# Antibody Fv variants against a bacterial phosphotransferase

The target is a bacterial phosphotransferase: MTPLIDKSEIRTLIPHSGTMCLLDGVVRWDDESIVCITNTHRDANNPLRRDGQLSALHALEYGAQAAAIHGGLRARAAGTTAPPCYLAALRDAHLHVGRLDDLTSALEVRARRLFGGAGNTIYQCAISAGDTPVAEGRVTIMLRP

The starting Fv, numbered sequentially along each chain, is: VH: QVQLQESGPGLVKPSETLSLTCTVSGFSISDDYLHWVRQAPGKGLEWLGVIDDEGSADYNTPFTSRLTISVDTSKNQFSLKLSSVTAADTAVYYCARSDMFFTMHWGQGTLVTVSS VL: EIVLTQSPDFQSVTPKEKVTITCRASQSIRNQLHWYQQKPDQSPKLLIKNASILQSGIPSRFSGSGSGTDFTLTINSLEAEDAATYYCQQLGSKPRTFGQGTKLEIK

The two are predicted to dock like this:
């Protein structure tokens, strides 16, 4: 799968640097949704690992970064730059695995915009390894505190 | 509303190729995984394979030499071809899709009978 | 290939009884197991995804539990319309596999 937007371009859209940039590419996006792909869950240098393991609790951080990239792309399409943002809330989280680092397939990270105001945006997120469920949940992304 | 409709000949002769189409309406298939599943009369469900919108397919082991699953995204269609059929291939054939939130949506199924 | 073994194969049940159907996997599939209901001449209907998540529109008398290799579908107070065949499906490995089915009939 060849991404539409590669990792070097993702780094221009979000503030995360180095190994905290968790997504490797954008496969597709439109005004309402984004699909990203990554193998960083298998990277031994992933900054979210503890004791060599990457807990599935971090799957929704991947979702939050996909939402942030989507916001950056929407802003760029509108001729602007997205302000800094952060994950403000997580609701309805379901984890279908215990850890991510032992998943051999690339992660597909999907976010669909449910609601967007001037100060916050709510996304429904779903993370999978191919067609195998990994996690789902609703994330709230807020602009500058 | 997403709908899936299987279509194809209801009768196929032994040794010939069974060919089915699944047409998806209400959504573009560019974001989904599509599965084929069959059920012989009075028997359980048997998974045949899965395909993504880019044409990458995985097949159940007994079918790897006879089964081809394909996709035409411009027509929102998935296809199944099963070669060298026998009476054992008589079944209701279902297409099913996995959506973004891992919910499975099933077509109504189509009976294919393999008989002379 | 992961084999799913359901128990029982068949059960004749009285309305309002609690019904338990089990599904055992030949190796761990974590919680990556779906439960389906299939009535005669109908497509399978998803009841429970990922072991325990009840689907929208499914009555609350249905529940799922388990992880690893042992999974249970429970119908807390059986109703007549619950007469059907029930299947588990694993998503932990390819090929995807189904259990052999459990047929429930009303006494």
């Amino acid at each position: 799968m060849t991404p539409l937007i590669d990792k070097s371009e993702i780094r221009t859209l979000i503030p995360h640097s180095g190994t905290m940039c968790l997504l490797d590419g954008v496969v597709r996006w439109d005004d309402e949704s984004i699909v990203c792909i990554t193998n960083t869950h298998r990277d031994a240098n992933n900054p979210l690992r503890r004791d060599g393991q990457l807990s599935a609790l971090h799957a929704l951080e991947y979702g939050a970064q996909a939402a942030a990239i989507h916001g950056g792309l929407r802003a760029r399409a509108a001729g602007t730059t997205a302000p800094p943002c952060y994950l403000a809330a997580l609701r309805d989280a379901h984890l279908h695995v215990g850890r991510l680092d032992d998943l051999t397939s690339a992660l597909e990270v999907r976010a669909r915009r449910l609601f967007g105001g001037a100060g916050n945006t709510i996304y429904q997120c779903a993370i999978s390894a191919g067609d195998t469920p990994v996690a789902e949940g609703r994330v709230t992304i807020m602009l500058r505190p | 509303q997403v709908q899936l409709q299987e279509s194809g000949p209801g009768l196929v002769k032994p040794s010939e190729t069974l060919s089915l189409t699944c047409t998806v309406s209400g959504f573009s298939i560019s974001d989904d995984y599509l599965h084929w599943v069959r059920q012989a009369p009075g028997k359980g469900l048997e998974w045949l394979g899965v395909i993504d919108d880019e044409g990458s397919a995985d097949y159940n082991t007994p079918f790897t030499s006879r089964l081809t699953i394909s996709v035409d995204t411009s027509k929102n269609q998935f296809s199944l071809k099963l070669s060298s059929v026998t009476a054992a291939d008589t079944a209701v054939y279902y297409c099913a899709r996995s959506d973004m939130f891992f919910t499975m949506h099933w077509g109504q199924g189509t009976l294919v009978t393999v008989s002379s | 290939e992961i084999v799913l073994t359901q128990s029982p194969d068949f059960q004749s049940v009285t309305p309002k009884e609690k019904v338990t159907i089990t599904c055992r996997a030949s190796q761990s599939i974590r919680n990556q197991l779906h439960w389906y209901q299939q009535k005669p001449d109908q497509s399978p209907k998803l009841l429970i995804k990922n072991a325990s998540i009840l689907q929208s529109g499914i009555p609350s008398r249905f529940s799922g539990s388990g992880s690893g290799t042992d999974f249970t579908l429970t119908i807390n107070s059986l109703e007549a319309e619950d007469a059907a065949t029930y299947y588990c499906q694993q998503l932990g490995s390819k090929p995807r596999t189904f259990g052999q089915g459990t047929k429930l009939e009303i006494k």

All structures and binding effects here are computed predictions, and none was measured in an experiment.

## 1. Heavy positions 31 and 33

The first variant changes D to W at heavy position 31 and Y to T at heavy position 33, and predicted affinity falls sharply. In the starting design, heavy D31 forms a salt bridge with target R28 and a backbone hydrogen bond to target R110. Heavy Y33 hydrogen bonds to target E108 and lies against target G130 and D131.

The variant cannot be placed reliably, so its contacts are unknown. Tryptophan lacks the charge and threonine lacks the reach, so either edit could be responsible. The starting design remains the baseline.

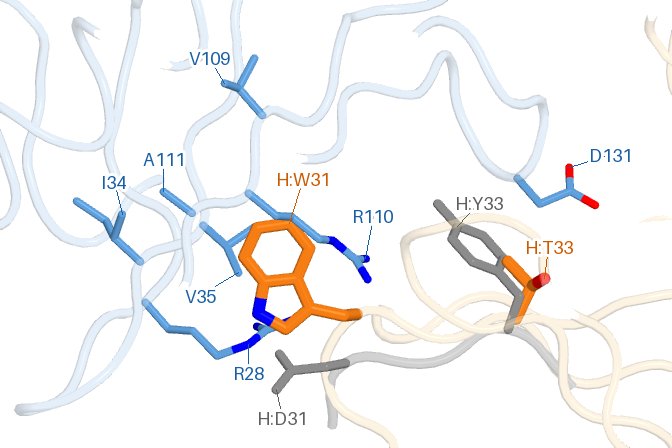
Heavy D to W at position 31 and Y to T at position 33 are laid onto the earlier pose, with old side chains gray, new ones orange and target residues, including R28, R110 and D131, blue. The close-ups each come from a single predicted structure, whose polar contacts are dashed; a bond that most other predictions lack is treated as absent in the text.

## 2. Heavy position 102 and light position 91

Combining F to L at heavy position 102 with L to D at light position 91 ranks far lower. Heavy F102 rests on target A126, S128, P133 and E136, and light L91 also touches that proline.

No dependable complex emerges. Shrinking the aromatic side chain and putting a charge against proline could both spoil nonpolar packing, but their effects cannot be separated. Neither edit is kept.

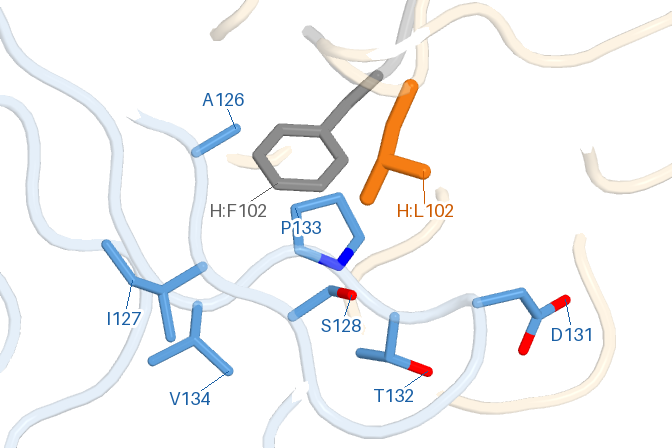
The F to L edit at heavy position 102 is shown with target A126, S128 and P133.

## 3. Heavy position 100

Changing M to F at heavy position 100 is predicted to improve binding greatly. Methionine touches target R110 and R112. Phenylalanine keeps both, extends to target S33, V35 and A111, and adds a backbone hydrogen bond to R110. Nearby, heavy F102 trades target P133 and E136 for R110.

The broad, rigid ring probably covers these strands better than flexible methionine does. Arginine has a hydrocarbon stem and a flat end group, so even a charged patch can suit an aromatic ring. This variant becomes the baseline.

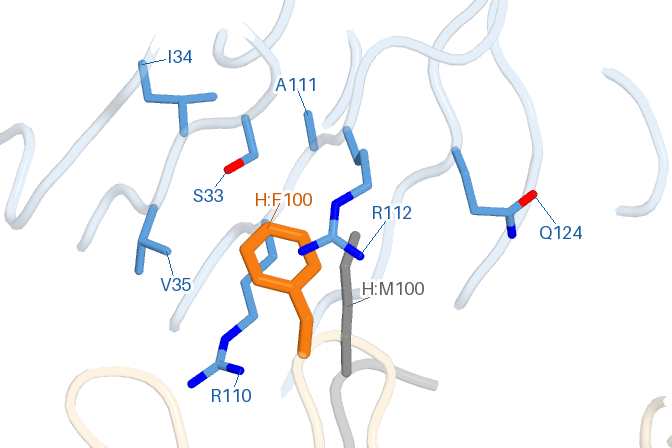
The M to F edit at heavy position 100 is shown among target S33, V35, R110 and R112.

## 4. Light positions 53 and 96

With I to Y at light position 53 and R to H at light position 96, the Fv is expected to be a much weaker binder. Light I53 sits against target H94 and E136, while light R96 makes a salt bridge with target D131 and a hydrogen bond to target T132.

The new binding arrangement is uncertain. Histidine is shorter than arginine and mostly neutral, so it likely loses the salt bridge, and tyrosine may crowd its neighbors. Both edits are dropped.

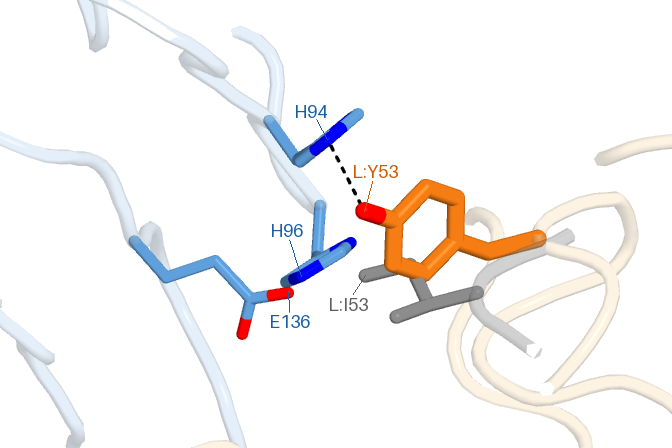
The I to Y edit at light position 53 appears beside target H94, H96 and E136.

## 5. Heavy position 102

The predicted effect of F to Q at heavy position 102 is strongly negative. The baseline ring packs against target R110, A126 and S128, whereas the glutamine variant has no trustworthy placement. A flexible polar amide probably cannot replace the ring's nonpolar surface, and phenylalanine stays.

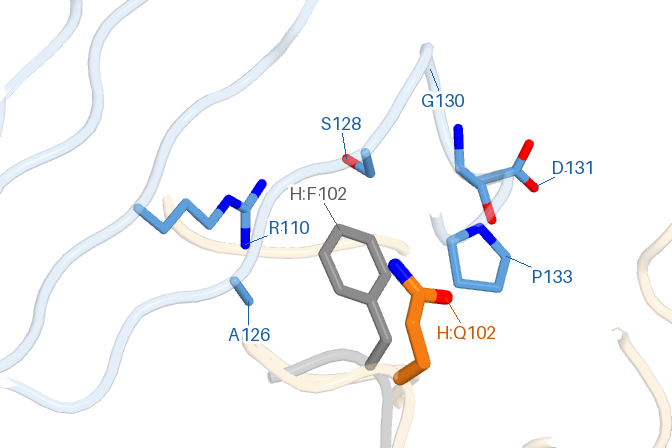
The F to Q edit at heavy position 102 is drawn with target R110, A126 and S128.

## 6. Light position 50

An edit from N to S at light position 50 is predicted to impair binding. Asparagine hydrogen bonds to target H96 and packs against it and target P133, while serine only grazes H96. Serine is also polar, but seems too short to do the same job. Contacts shift elsewhere too, with heavy D31 losing its backbone bond to target R110. The baseline is unchanged.

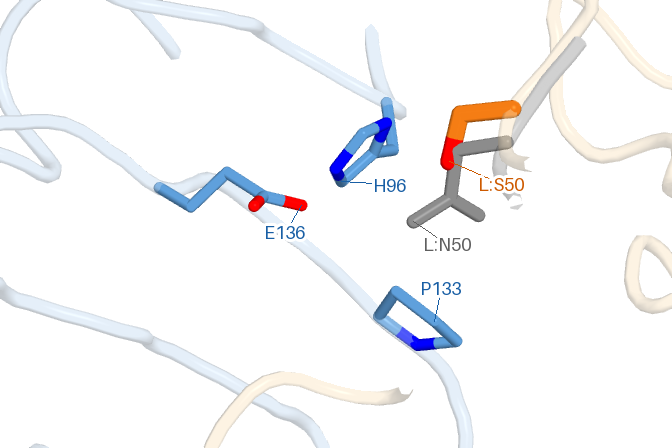
The N to S edit at light position 50 is shown with target H96, P133 and E136.

## 7. Heavy position 31 and light position 49

This variant carries D to Q at heavy position 31 and K to Y at light position 49, and it ranks much lower. Heavy Q31 still touches target R28 and keeps the backbone bond to target R110, but cannot form the salt bridge. Light K49, a framework residue, pairs with target E136, which tyrosine hardly contacts.

Losing both charge pairs is a plausible cause, although the share of each is unknown. Neither edit carries forward.

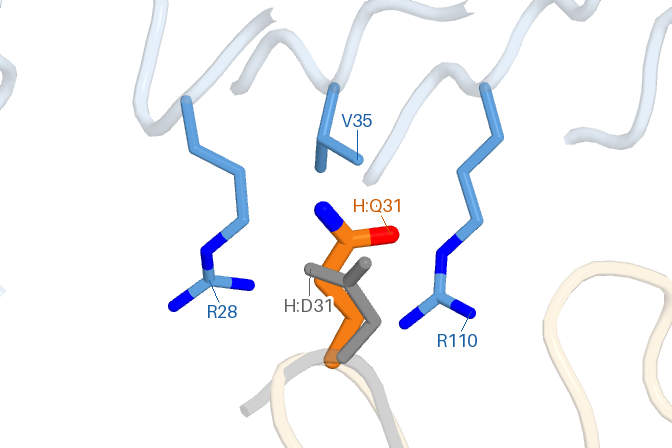
The D to Q edit at heavy position 31 appears with target R28, V35 and R110.

## 8. Heavy position 100

On changing F to H at heavy position 100, predicted affinity falls steeply. Phenylalanine spans the target patch from S33 and V35 to R110 and R112, and with histidine no convincing complex is found. A ring alone is apparently not enough: histidine is smaller and more polar, and probably covers this surface poorly. Heavy F100 is retained.

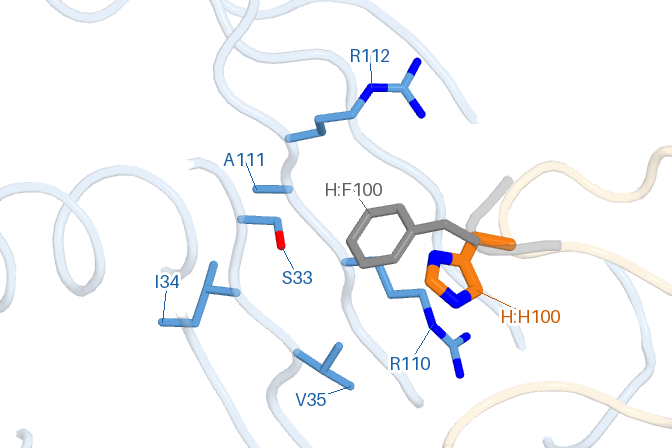
The F to H edit at heavy position 100 is drawn among target S33, V35, R110 and R112.

## 9. Heavy position 54

The E to D edit at heavy position 54 ranks about level with the baseline. Glutamate rests against target M1, which the shorter aspartate scarcely reaches, and heavy S30 loses its backbone bond to target R28. The charge is preserved, and the contact with the target's terminus seems to matter little. The baseline keeps glutamate.

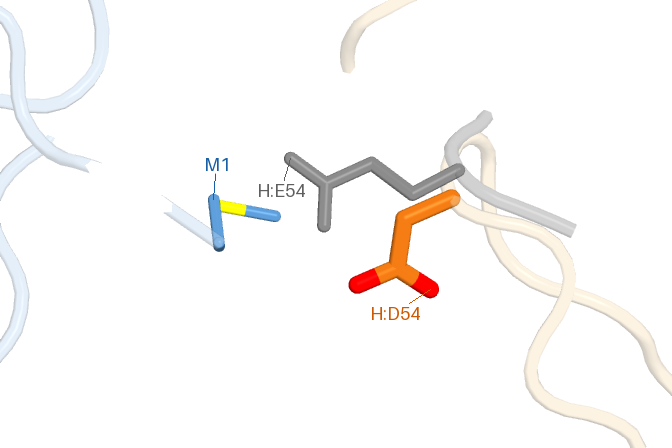
The E to D edit at heavy position 54 is shown beside target M1.

## 10. Heavy position 53 and light position 31

Pairing D to Y at heavy position 53 with N to E at light position 31 has a positive predicted effect. Heavy position 53 exchanges a salt bridge with target R28 for a hydrogen bond to target E108. Light E31 stays against target H96 but loses the asparagine's hydrogen bonds to that residue and to the target L95 backbone. Next door, light R30 gains a salt bridge with target D102.

Tyrosine's reach may help, and the old salt bridge may be dispensable because heavy D31 also serves target R28. Neither edit is tested alone, and both enter the baseline.

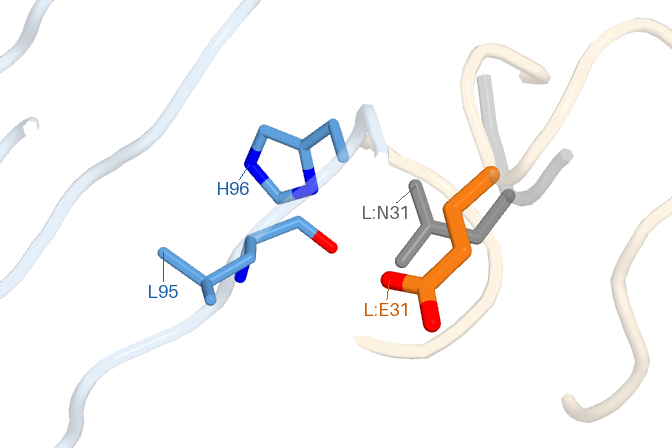
The N to E edit at light position 31 appears with target L95 and H96.

## 11. Light position 30

With R to G at light position 30, predicted affinity rises. Arginine touches target V97 and pairs with target D102. Glycine gives up both and only brushes target H96, but neighboring light E31 gains a hydrogen bond to that histidine.

The lost contacts do not explain the gain. Glycine's backbone freedom may let the loop settle more comfortably against target H96. The edit is carried forward.

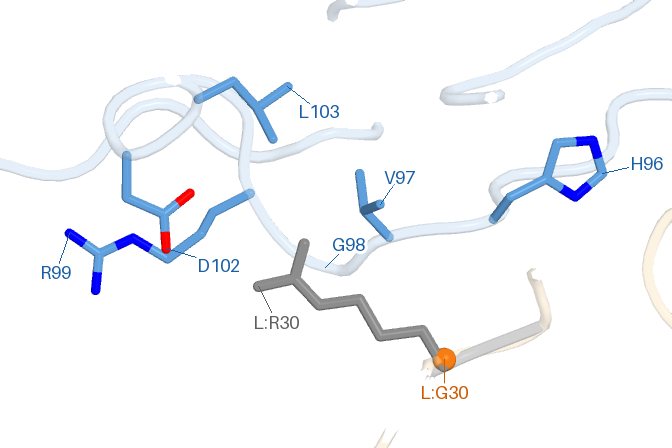
The R to G edit at light position 30 is shown with target H96, V97 and D102.

## 12. Heavy position 33

Changing Y to K at heavy position 33 is predicted to impair binding severely. Tyrosine hydrogen bonds to target E108 while packing against it and the target loop at G130 and D131. Lysine replaces all this with a salt bridge to D131.

That aspartate already has light K94 and R96 as partners, so another positive charge probably cannot repay the loss of the ring and hydroxyl. Tyrosine stays.

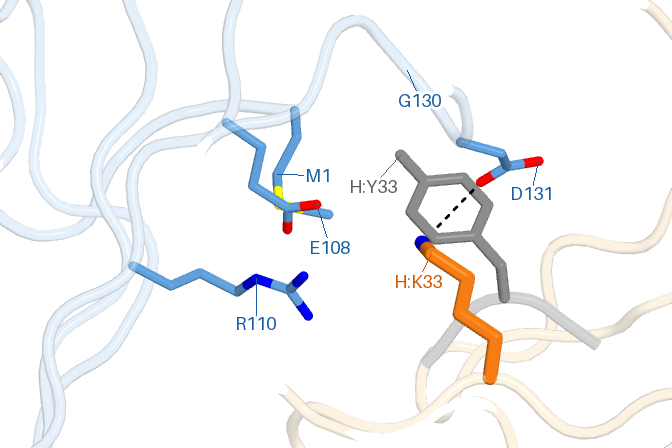
The Y to K edit at heavy position 33 is drawn with target E108, G130 and D131.

## 13. Heavy position 30 and light position 31

A variant with S to I at heavy position 30 and E to T at light position 31 is expected to be a stronger binder. Heavy I30 keeps the backbone bond to target R28 that serine makes in the current baseline, and adds packing against that arginine. Light T31 preserves both the backbone pairing and the other hydrogen bond with target H96, though it packs less. Heavy F101 also picks up target C125.

The extra nonpolar contact could help, as could making the same bonds with a less flexible side chain. Both edits join the baseline.

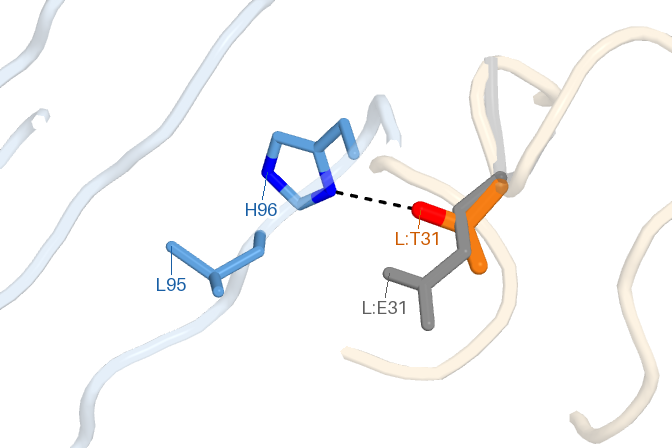
The E to T edit at light position 31 is shown beside target L95 and H96.

## 14. Heavy position 30 and light position 50

Together, I to R at heavy position 30 and N to H at light position 50 rank far lower. Heavy R30 makes no lasting contact with the target, losing isoleucine's hold on target R28, perhaps through charge repulsion. Light H50 preserves the contacts with target H96 and P133 but lacks the hydrogen bond that asparagine now makes to target E136. Either loss may matter, and the baseline stands.

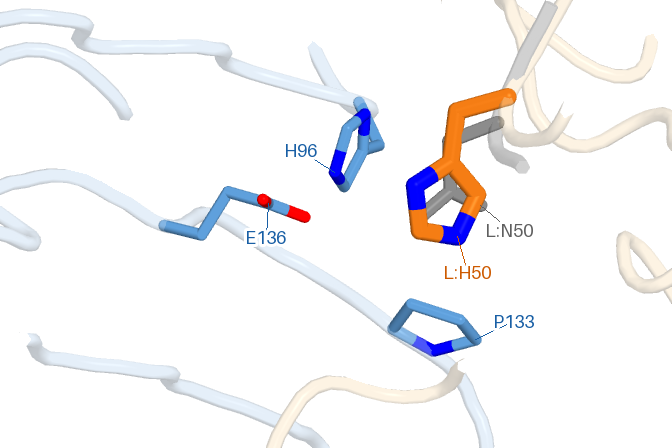
The N to H edit at light position 50 appears with target H96, P133 and E136.

## 15. Heavy position 102

For F to R at heavy position 102, the predicted effect is large and negative. Arginine leaves the ring's site on target R110, A126 and S128. It instead forms a salt bridge with target E108, bonds to the target G130 backbone and touches target D131 and P133.

Its charge also lies close to target R110. Repulsion may add to the cost, but loss of the aromatic ring is the feature shared with the leucine and glutamine variants. The edit is dropped.

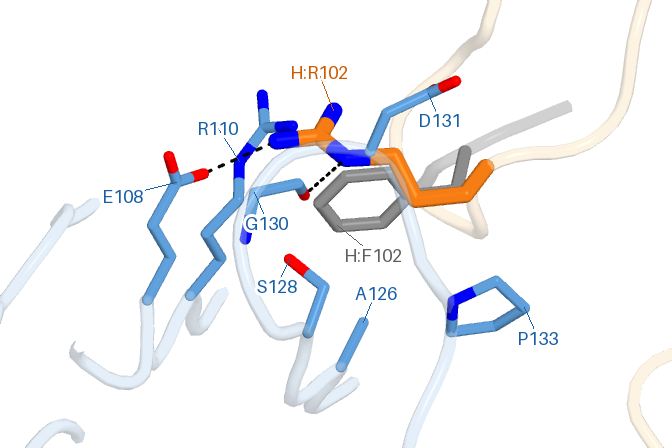
The F to R edit at heavy position 102 is drawn with target E108, R110, A126 and G130.

## 16. Heavy position 99

After D to L at heavy position 99, predicted affinity falls a long way. Aspartate only skims target R110, and the leucine variant cannot be positioned reliably, so direct contacts do not explain the result. Aspartate might support the shape of the loop carrying heavy F100, F101 and F102, or offset nearby positive charge. It remains in place.

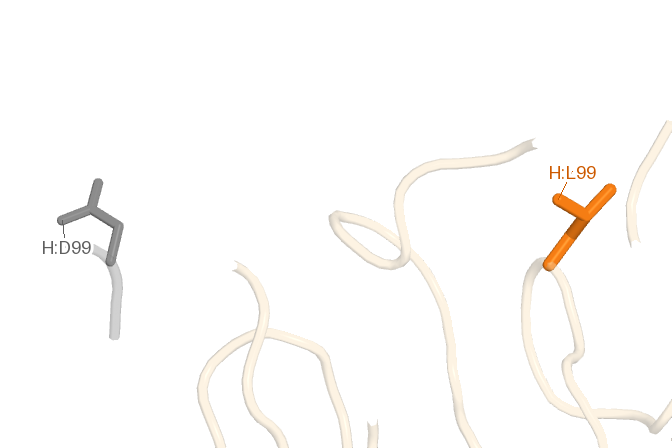
The D to L edit at heavy position 99 is laid onto the earlier pose, with no target residue near enough to draw.

## The resulting design

Variant 13 is the best overall and ranks far higher than the start, with a confidently predicted interface. It carries heavy I30, Y53 and F100 with light G30 and T31.

Its sequence is: VH: QVQLQESGPGLVKPSETLSLTCTVSGFSIIDDYLHWVRQAPGKGLEWLGVIDYEGSADYNTPFTSRLTISVDTSKNQFSLKLSSVTAADTAVYYCARSDFFFTMHWGQGTLVTVSS VL: EIVLTQSPDFQSVTPKEKVTITCRASQSIGTQLHWYQQKPDQSPKLLIKNASILQSGIPSRFSGSGSGTDFTLTINSLEAEDAATYYCQQLGSKPRTFGQGTKLEIK

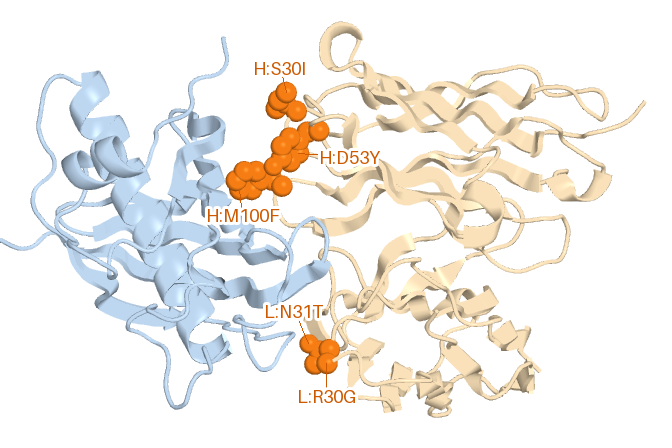
The whole final complex shows the target in pale blue and the binder in pale orange, with side chains that differ from the start as orange spheres.

## What this target wants from a binder

The predictions favor phenylalanines at heavy positions 100 to 102, covering the target strands around V35, R110, R112 and A126. Single edits support positions 100 and 102, while 101 rests on contacts alone. They also favor tyrosine at heavy position 33, facing target E108, and keeping heavy D99.

Around this core, the favored design pairs heavy D31 with target R28, light K49 with target E136, and light K94 and R96 with target D131. Light T31 and N50 supply hydrogen bonds to target H96, with glycine preferred to arginine at light position 30. Heavy I30 adds packing and heavy Y53 a hydrogen bond, though these two, light T31 and the charge pairs are never tested in isolation.

The predictions argue against polar or charged replacements for the core rings, shortening light N50, or trading a well-packed aromatic side chain for a new salt bridge.